Designing a nanobody against a SpoIIAA-like protein

The target is a SpoIIAA-like protein from unclassified Syntrophorhabdus: MGVILQQEEDNVRVLRVEGILRKSEFDAVIKPEAEQWGPQTRVRLLVLAEGFQGWERSEEWGDISFILKYGDRIDRIAIVADQKWETELLIFAAAGLRRAPVKFFPLRQIGSARAWLREKG

The starting nanobody, numbered sequentially along its chain, is: QVQLVESGGRLVQTGGSLRLSCAASGDTDSLFIEGWFRQAPGKEREFVAAILRHNGFTYYADSVAGRFTISRDNAKNTVALQMNSLKPEDTAIYYCAAAKGFFPLEDMDYWGQGTQVTVSS

Predicted complex (target, then binder):
């Protein structure tokens, strides 16, 4: 299982990604969670991608209808991964957001990522 | 199918400016992301800049941030790269690229033939 989503306190959701990220696995985790979000729901997302090794090649990633529908419920995204993935992960996260900040953190800075994610504002 | 044709590459002096253009034709409404890559002699092709079609988000490689600007003209169906403060290190073949979804950025669905940019002392 390469994708796990866990709830934490303070409206934080932790998305853990290992290996090659497949669209079907991503959707199977994210869609049931987001479909429970009401219009006033606000969450902060921590993406832990320590073992991330890239994307499955699939045109299905071009389907952004889900992101367009629920992306406004996400107030912040913090991404922790190997630095070689910074560009792709930032672009991926930005695809669904209109105003929410996205920030990338190297693997050794997970504590800083969690602190930033919990800042007010 | 999508066809991409770059134009605008030429010889320029260090410190000069140059604007590249990429014309897209075919099934372009299905595109998700467009971008520019470059390849210098003896080096691997590297990411330069990207723009997302649906929200206009842009992202730049560190080596060009602040000097290059990617933009899209929806009416002309073109993507441009404005290159300012050019350095000899910017000498490369520049490729326009596009994709219908996310996957490794350097393995985009569609590529142009490239246009040569040469920056002299």

All structures and effects on binding described here come from computer prediction, not from laboratory measurement.

1. What happens with L52F+H54W+D107K, which enlarges two CDR2 side chains and reverses a CDR3 charge? Computed binding goes down sharply. In the starting design, L52 and H54 rest against target A95 and nearby isoleucines, while D107 forms a salt bridge with target R57. The candidate cannot be placed reliably, so crowding and charge repulsion are only possible explanations. The starting design remains the parent, the best design so far, from which the next candidate is made.

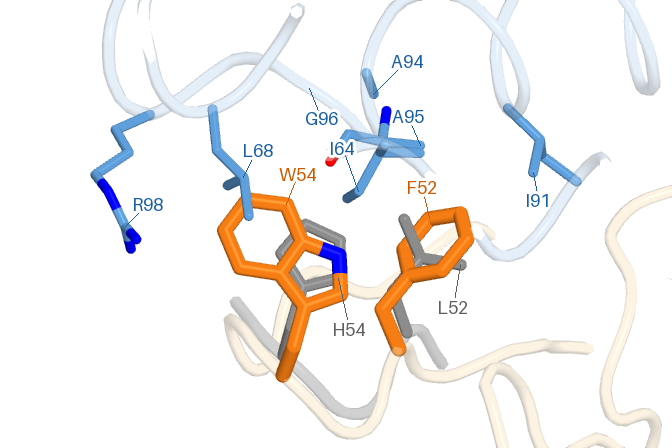
H54W and L52F near target I64, I91 and A95, with old side chains gray, new ones orange and target residues blue. Here and below, any dashes link polar atoms that lie close in one sampled model; the text counts only contacts that most of the models share.

2. How does I33P+F102P+F103T fare, with a proline in CDR1 and two fewer aromatic rings in CDR3? It comes out ahead in the prediction and becomes the parent. P33 settles against target I91, which I33 only grazed. P102 keeps target W61 and F92, trading I91 and A95 for W55, while T103 stays marginal. Binder D107 loses its salt bridge, but D109 escapes the like charge of target E59. Proline often sits well against aromatic rings, though no single change can be credited.

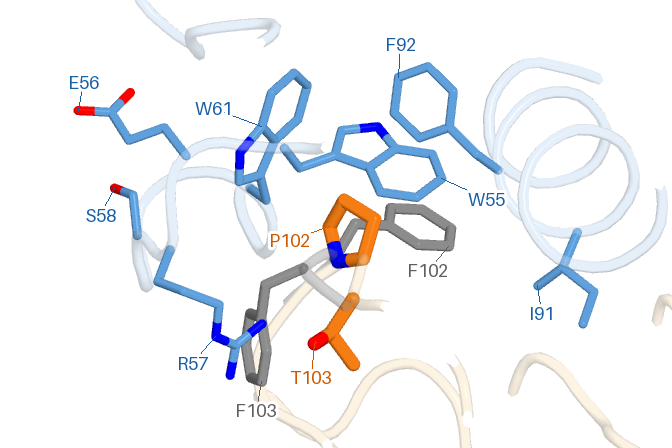
F102P and F103T beside target W55, R57, W61 and F92.

3. What about P102R+D109Y, both in CDR3? This pair is expected to reduce affinity greatly. In the parent, P102 lies among target W55, W61 and F92, and D109 now pairs with target R57. No dependable complex emerges for the candidate. Plausibly, the long, charged arginine fits that aromatic patch poorly, and tyrosine cannot replace the salt bridge.

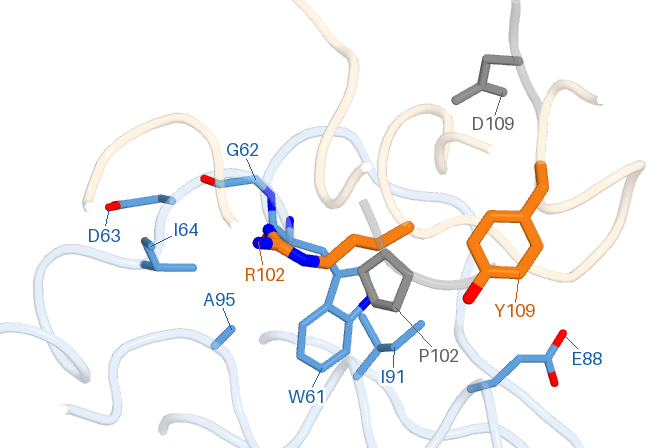
P102R and D109Y with target W61, I64, E88 and I91.

4. Where do three aromatic side chains, R53W+P102F+T103Y, leave the design? The candidate comes out behind in the prediction. Position 53 in CDR2 makes no lasting contact either way. In CDR3, F102 exchanges target W61 for I91, and Y103 leans on target R57 and hydrogen bonds to the S58 backbone. These added contacts do not explain the decline, although losing W61 may matter.

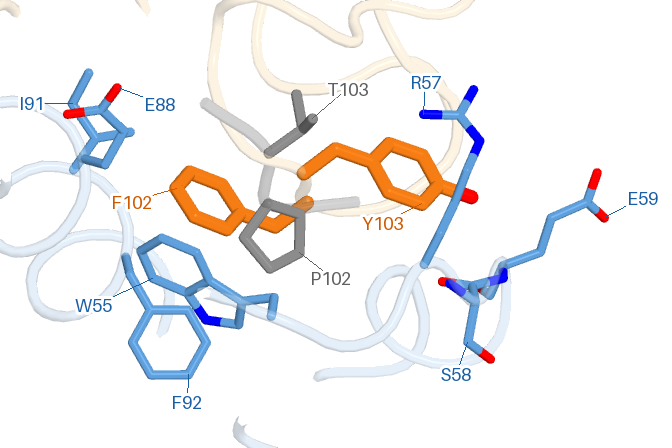
P102F and T103Y near target W55, R57, S58 and I91.

5. Does it matter if two leucines become other hydrophobic residues, as in L52F+L105I? It does, and computed binding falls steeply. The parent's L52 in CDR2 touches target A94 and A95, while L105 in CDR3 meets target T87 and E88, bonding to the latter through its backbone. The candidate has no trustworthy placement. A larger ring or an earlier branch in the side chain may spoil a close fit.

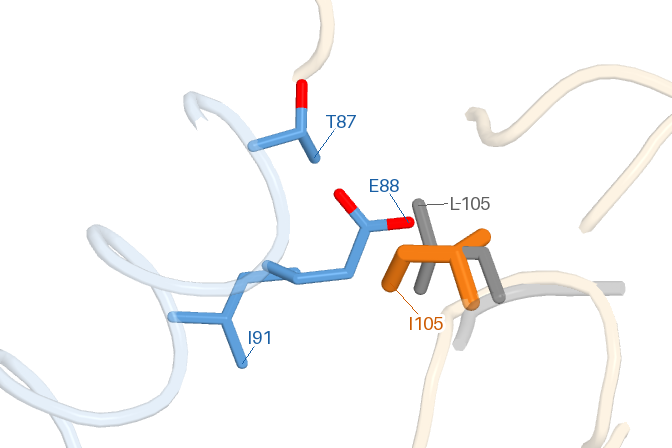
L105I beside target T87, E88 and I91.

6. What follows from P102M+D109Q in CDR3? The prediction puts it far behind the parent. M102 holds target W61 and F92 but lets go of W55, and neutral Q109 gives up the salt bridge with target R57. Binder L105 also loses its backbone hydrogen bond to target E88. Gains elsewhere, including a hydrogen bond from binder Y59 to target T87, apparently do not compensate.

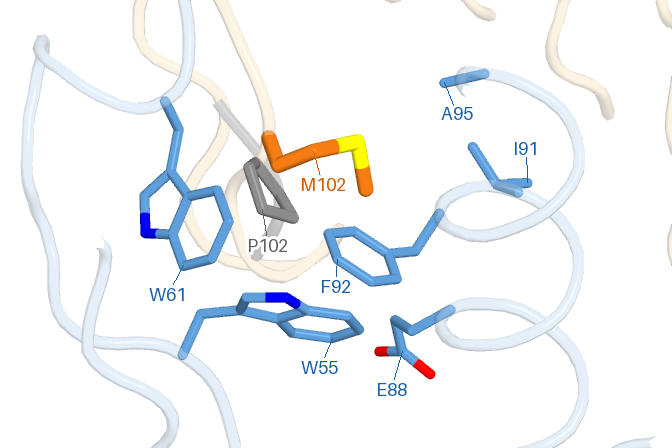
P102M among target W55, W61 and F92.

7. And what of T103F+P104R, at neighbouring CDR3 positions? These changes are expected to enhance affinity greatly, and both are carried forward. The old residues hardly reached the target. Now F103 lies against target I91 and R104 against target R57, and binder D107 regains its salt bridge with R57. Two arginines share a positive charge, but their flat ends can stack, and nearby acidic residues may ease the repulsion. Either change, or both, could account for the gain.

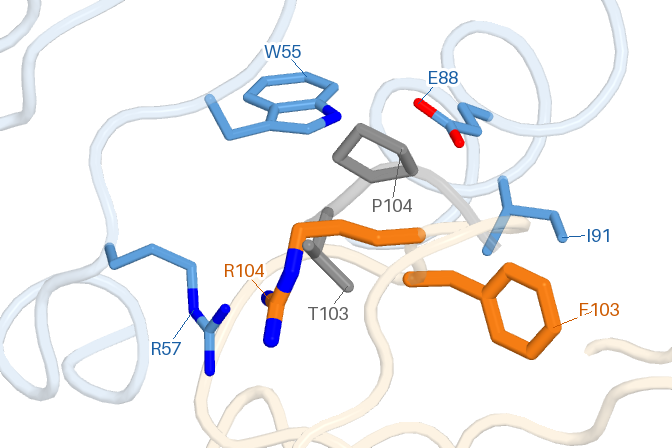
T103F and P104R near target W55, R57, E88 and I91, with the old binder laid onto the new pose.

8. Which way does S30K+E106N move things, making CDR1 and CDR3 more positive? Computed binding goes up, and this candidate becomes the parent. K30 touches target G62 just as serine did, and N106, like the glutamate before it, only brushes target E88. Binder F103 gains contact with target T87. The contacts explain little, but the shift in charge may suit a site bearing E59 and E88.

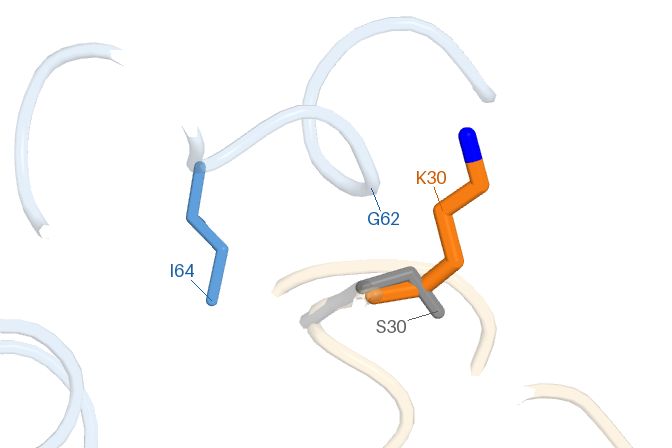
S30K beside target G62 and I64.

9. What is the effect of F57D+D107E+D109G, spanning CDR2 and CDR3? Predicted affinity drops a long way. Binder F57 covered target I91 and A94, a nonpolar surface that aspartate scarcely reaches. Neither E107 nor G109 keeps its predecessor's salt bridge with target R57. Over in CDR1, L31 loses its hold on target G62 and I64, including a hydrogen bond between backbones, so several losses could share the blame.

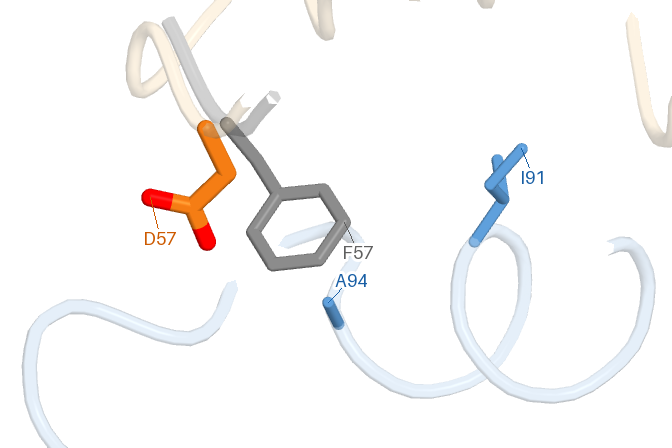
F57D next to target I91 and A94.

10. How do two aliphatic residues in CDR3, F103L+D109V, compare with the parent? They come out well behind in the prediction. L103 still meets target I91 but no longer T87, and valine cannot pair with target R57 as D109 did. Binder L31 again leaves target G62 and I64, and new contacts from binder F32 to target I64 and A95 seem a poor substitute.

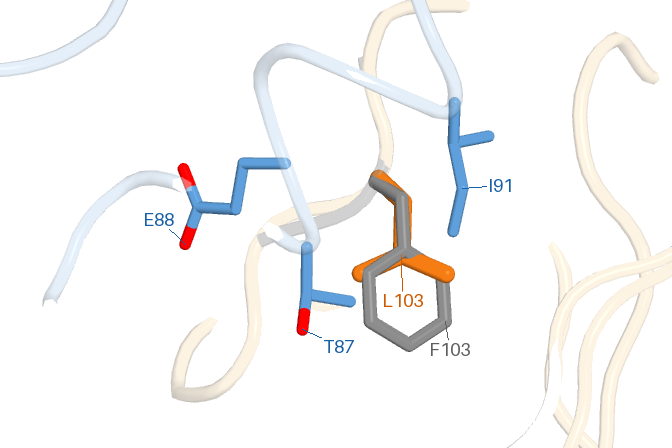
F103L with target T87, E88 and I91.

11. Suppose leucine and phenylalanine trade places between CDR1 and CDR2, in L31F+F57L? The swap is expected to reduce affinity substantially. L31 nestled against target G62, I64 and F92 and bonded to the G62 backbone, whereas F31 finds no stable contact. L57 loses target I91 and only skims A94 and L97. Both positions stay hydrophobic, which suggests that shape matters as well.

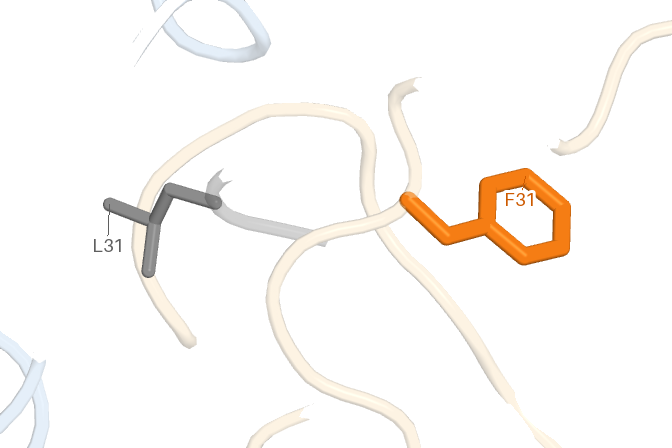
L31F, with the old binder laid onto the new pose and no target residue close enough to draw.

12. What comes of H54Q+G101S+P102F, in CDR2 and CDR3? Computed binding goes down heavily. H54 lay against target I64, L68 and A95 and bonded to the A95 backbone, while Q54 keeps I64 and bonds to G62 instead. S101 gains target R57 and S58, and F102 adds target E88 and I91. However, the binder shifts and its L31 comes off target G62 and I64, so the larger CDR3 residues may win contacts at the expense of the overall fit.

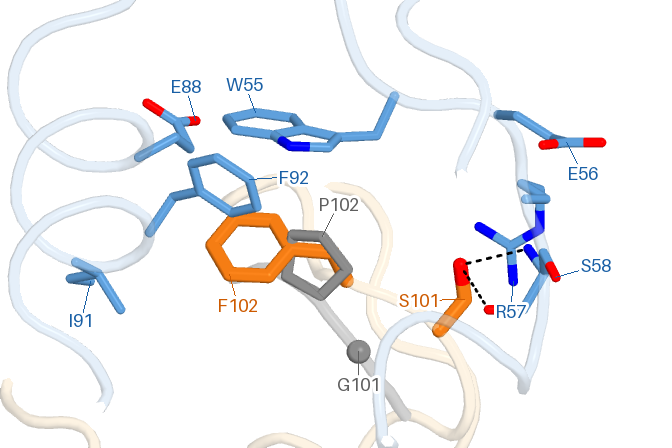
P102F and G101S near target W55, R57, S58 and F92.

13. How does N55D+R104E+L105I do, bringing acidic residues into CDR2 and CDR3? It falls far behind in the prediction. D55 trades hydrogen bonds to the target backbone at A94 and L97 for bonds to G96 and R98. E104 stays on target W55 but leaves R57, despite their opposite charges, and I105 retains target T87 and E88. These local contacts offer no clear cause, though binder L31 also loses target G62 and I64.

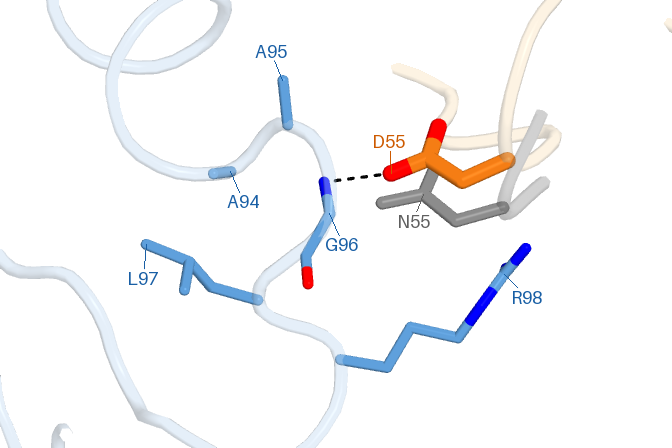
N55D beside target A94, G96, L97 and R98.

14. What should we expect from D29M+F103L+D107E, in CDR1 and CDR3? The result is a large loss of predicted affinity. Position 29 has no consistent contact before or after, and E107 preserves the salt bridge with target R57. L103 again gives up target T87, and binder L31 parts from target G62 and I64. Keeping the charge pair is evidently not enough here.

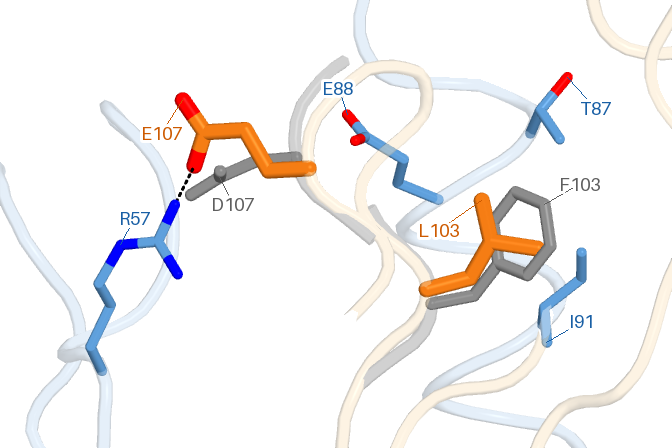
F103L and D107E with target R57, T87, E88 and I91.

15. Where does F57M+D107T land, with one change each in CDR2 and CDR3? Computed binding is much lower than the parent's. M57 reaches target A94 but misses I91, whereas the broad phenylalanine ring spanned both. Short, uncharged T107 cannot form the salt bridge with target R57. Binder L31 also slips from target G62 and I64, and any of these losses may contribute.

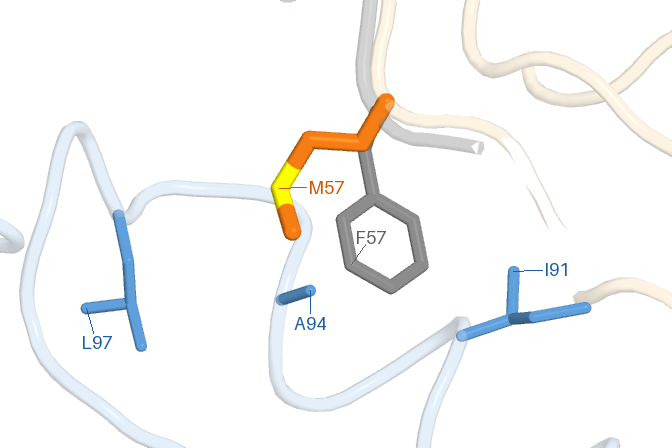
F57M near target I91, A94 and L97.

16. What does L52K+D107W do, adding a charge to CDR2 and removing one from CDR3? It is expected to reduce affinity markedly. K52 keeps leucine's contacts with target I91 and A95 and adds a hydrogen bond to the I91 backbone, but a charge on that nonpolar surface is probably costly. W107 rests on target R57 without aspartate's salt bridge, and binder L31 loses target G62 and I64.

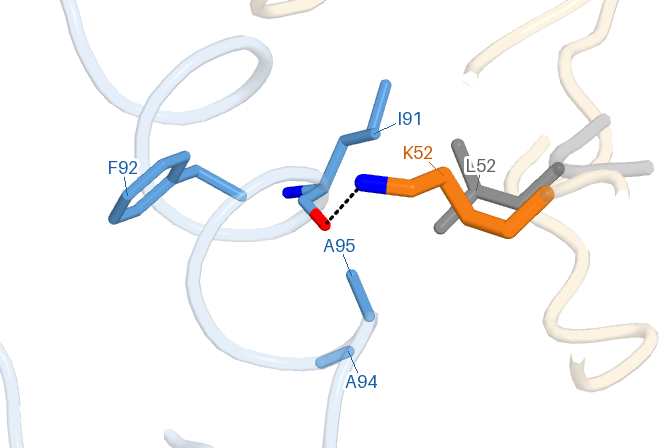
L52K among target I91, F92, A94 and A95.

17. What if two CDR3 charges become neutral amides, in K100N+D107Q? The candidate trails the parent by a wide margin in the prediction. K100's salt bridge with target E59 gives way to a backbone hydrogen bond between N100 and target G62, while binder L31 loses its own bond there. Q107 hydrogen bonds to target R57 in place of the salt bridge. Neutral bonds appear not to make up for what is lost.

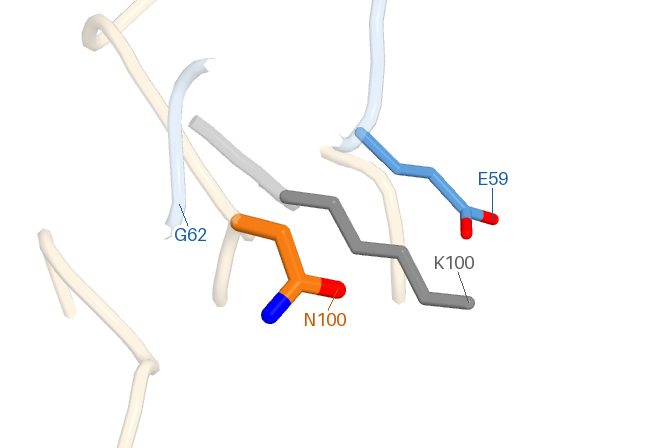
K100N beside target E59 and G62.

The best design overall is candidate 8, which carries S30K+I33P+F102P+P104R+E106N, with F103 restored. It is predicted to bind far better than the start, through a confidently modelled interface: QVQLVESGGRLVQTGGSLRLSCAASGDTDKLFPEGWFRQAPGKEREFVAAILRHNGFTYYADSVAGRFTISRDNAKNTVALQMNSLKPEDTAIYYCAAAKGPFRLNDMDYWGQGTQVTVSS

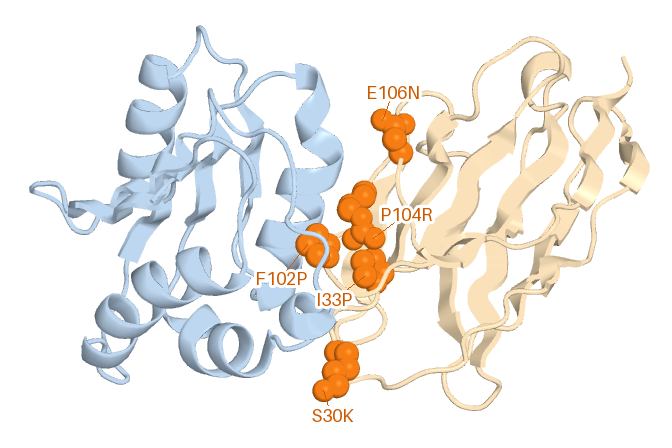
The whole final complex, with the target pale blue, the binder pale orange and side chains that differ from the start as orange spheres.

What, then, does this target want from a binder? The predictions favor closely fitted, largely hydrophobic cover for the target's helical stretch from T87 to A95, supplied by binder F47, L52, F57, Y59, F103 and L105. They favor a compact proline at binder position 102 against target W55, W61 and F92, and hydrogen bond donors at H54 and N55 for the target backbone at A94, A95 and L97. Among charges, they favor binder K100 opposite target E59, and aspartates at 107 and 109 around target R57, with binder R104 alongside.

The predictions also favor keeping binder L31 on target G62 and I64. Every candidate made from the final design loses those contacts and falls far behind, although that may be a symptom rather than the cause. Changes to avoid include bulkier residues at binder positions 31, 52 and 102, removal of the rings at 57 and 103 from the final design, charges on the nonpolar patches, and neutralized salt bridges. Because changes always come in groups, these preferences are inferences, and extra contacts alone are no promise of higher predicted affinity.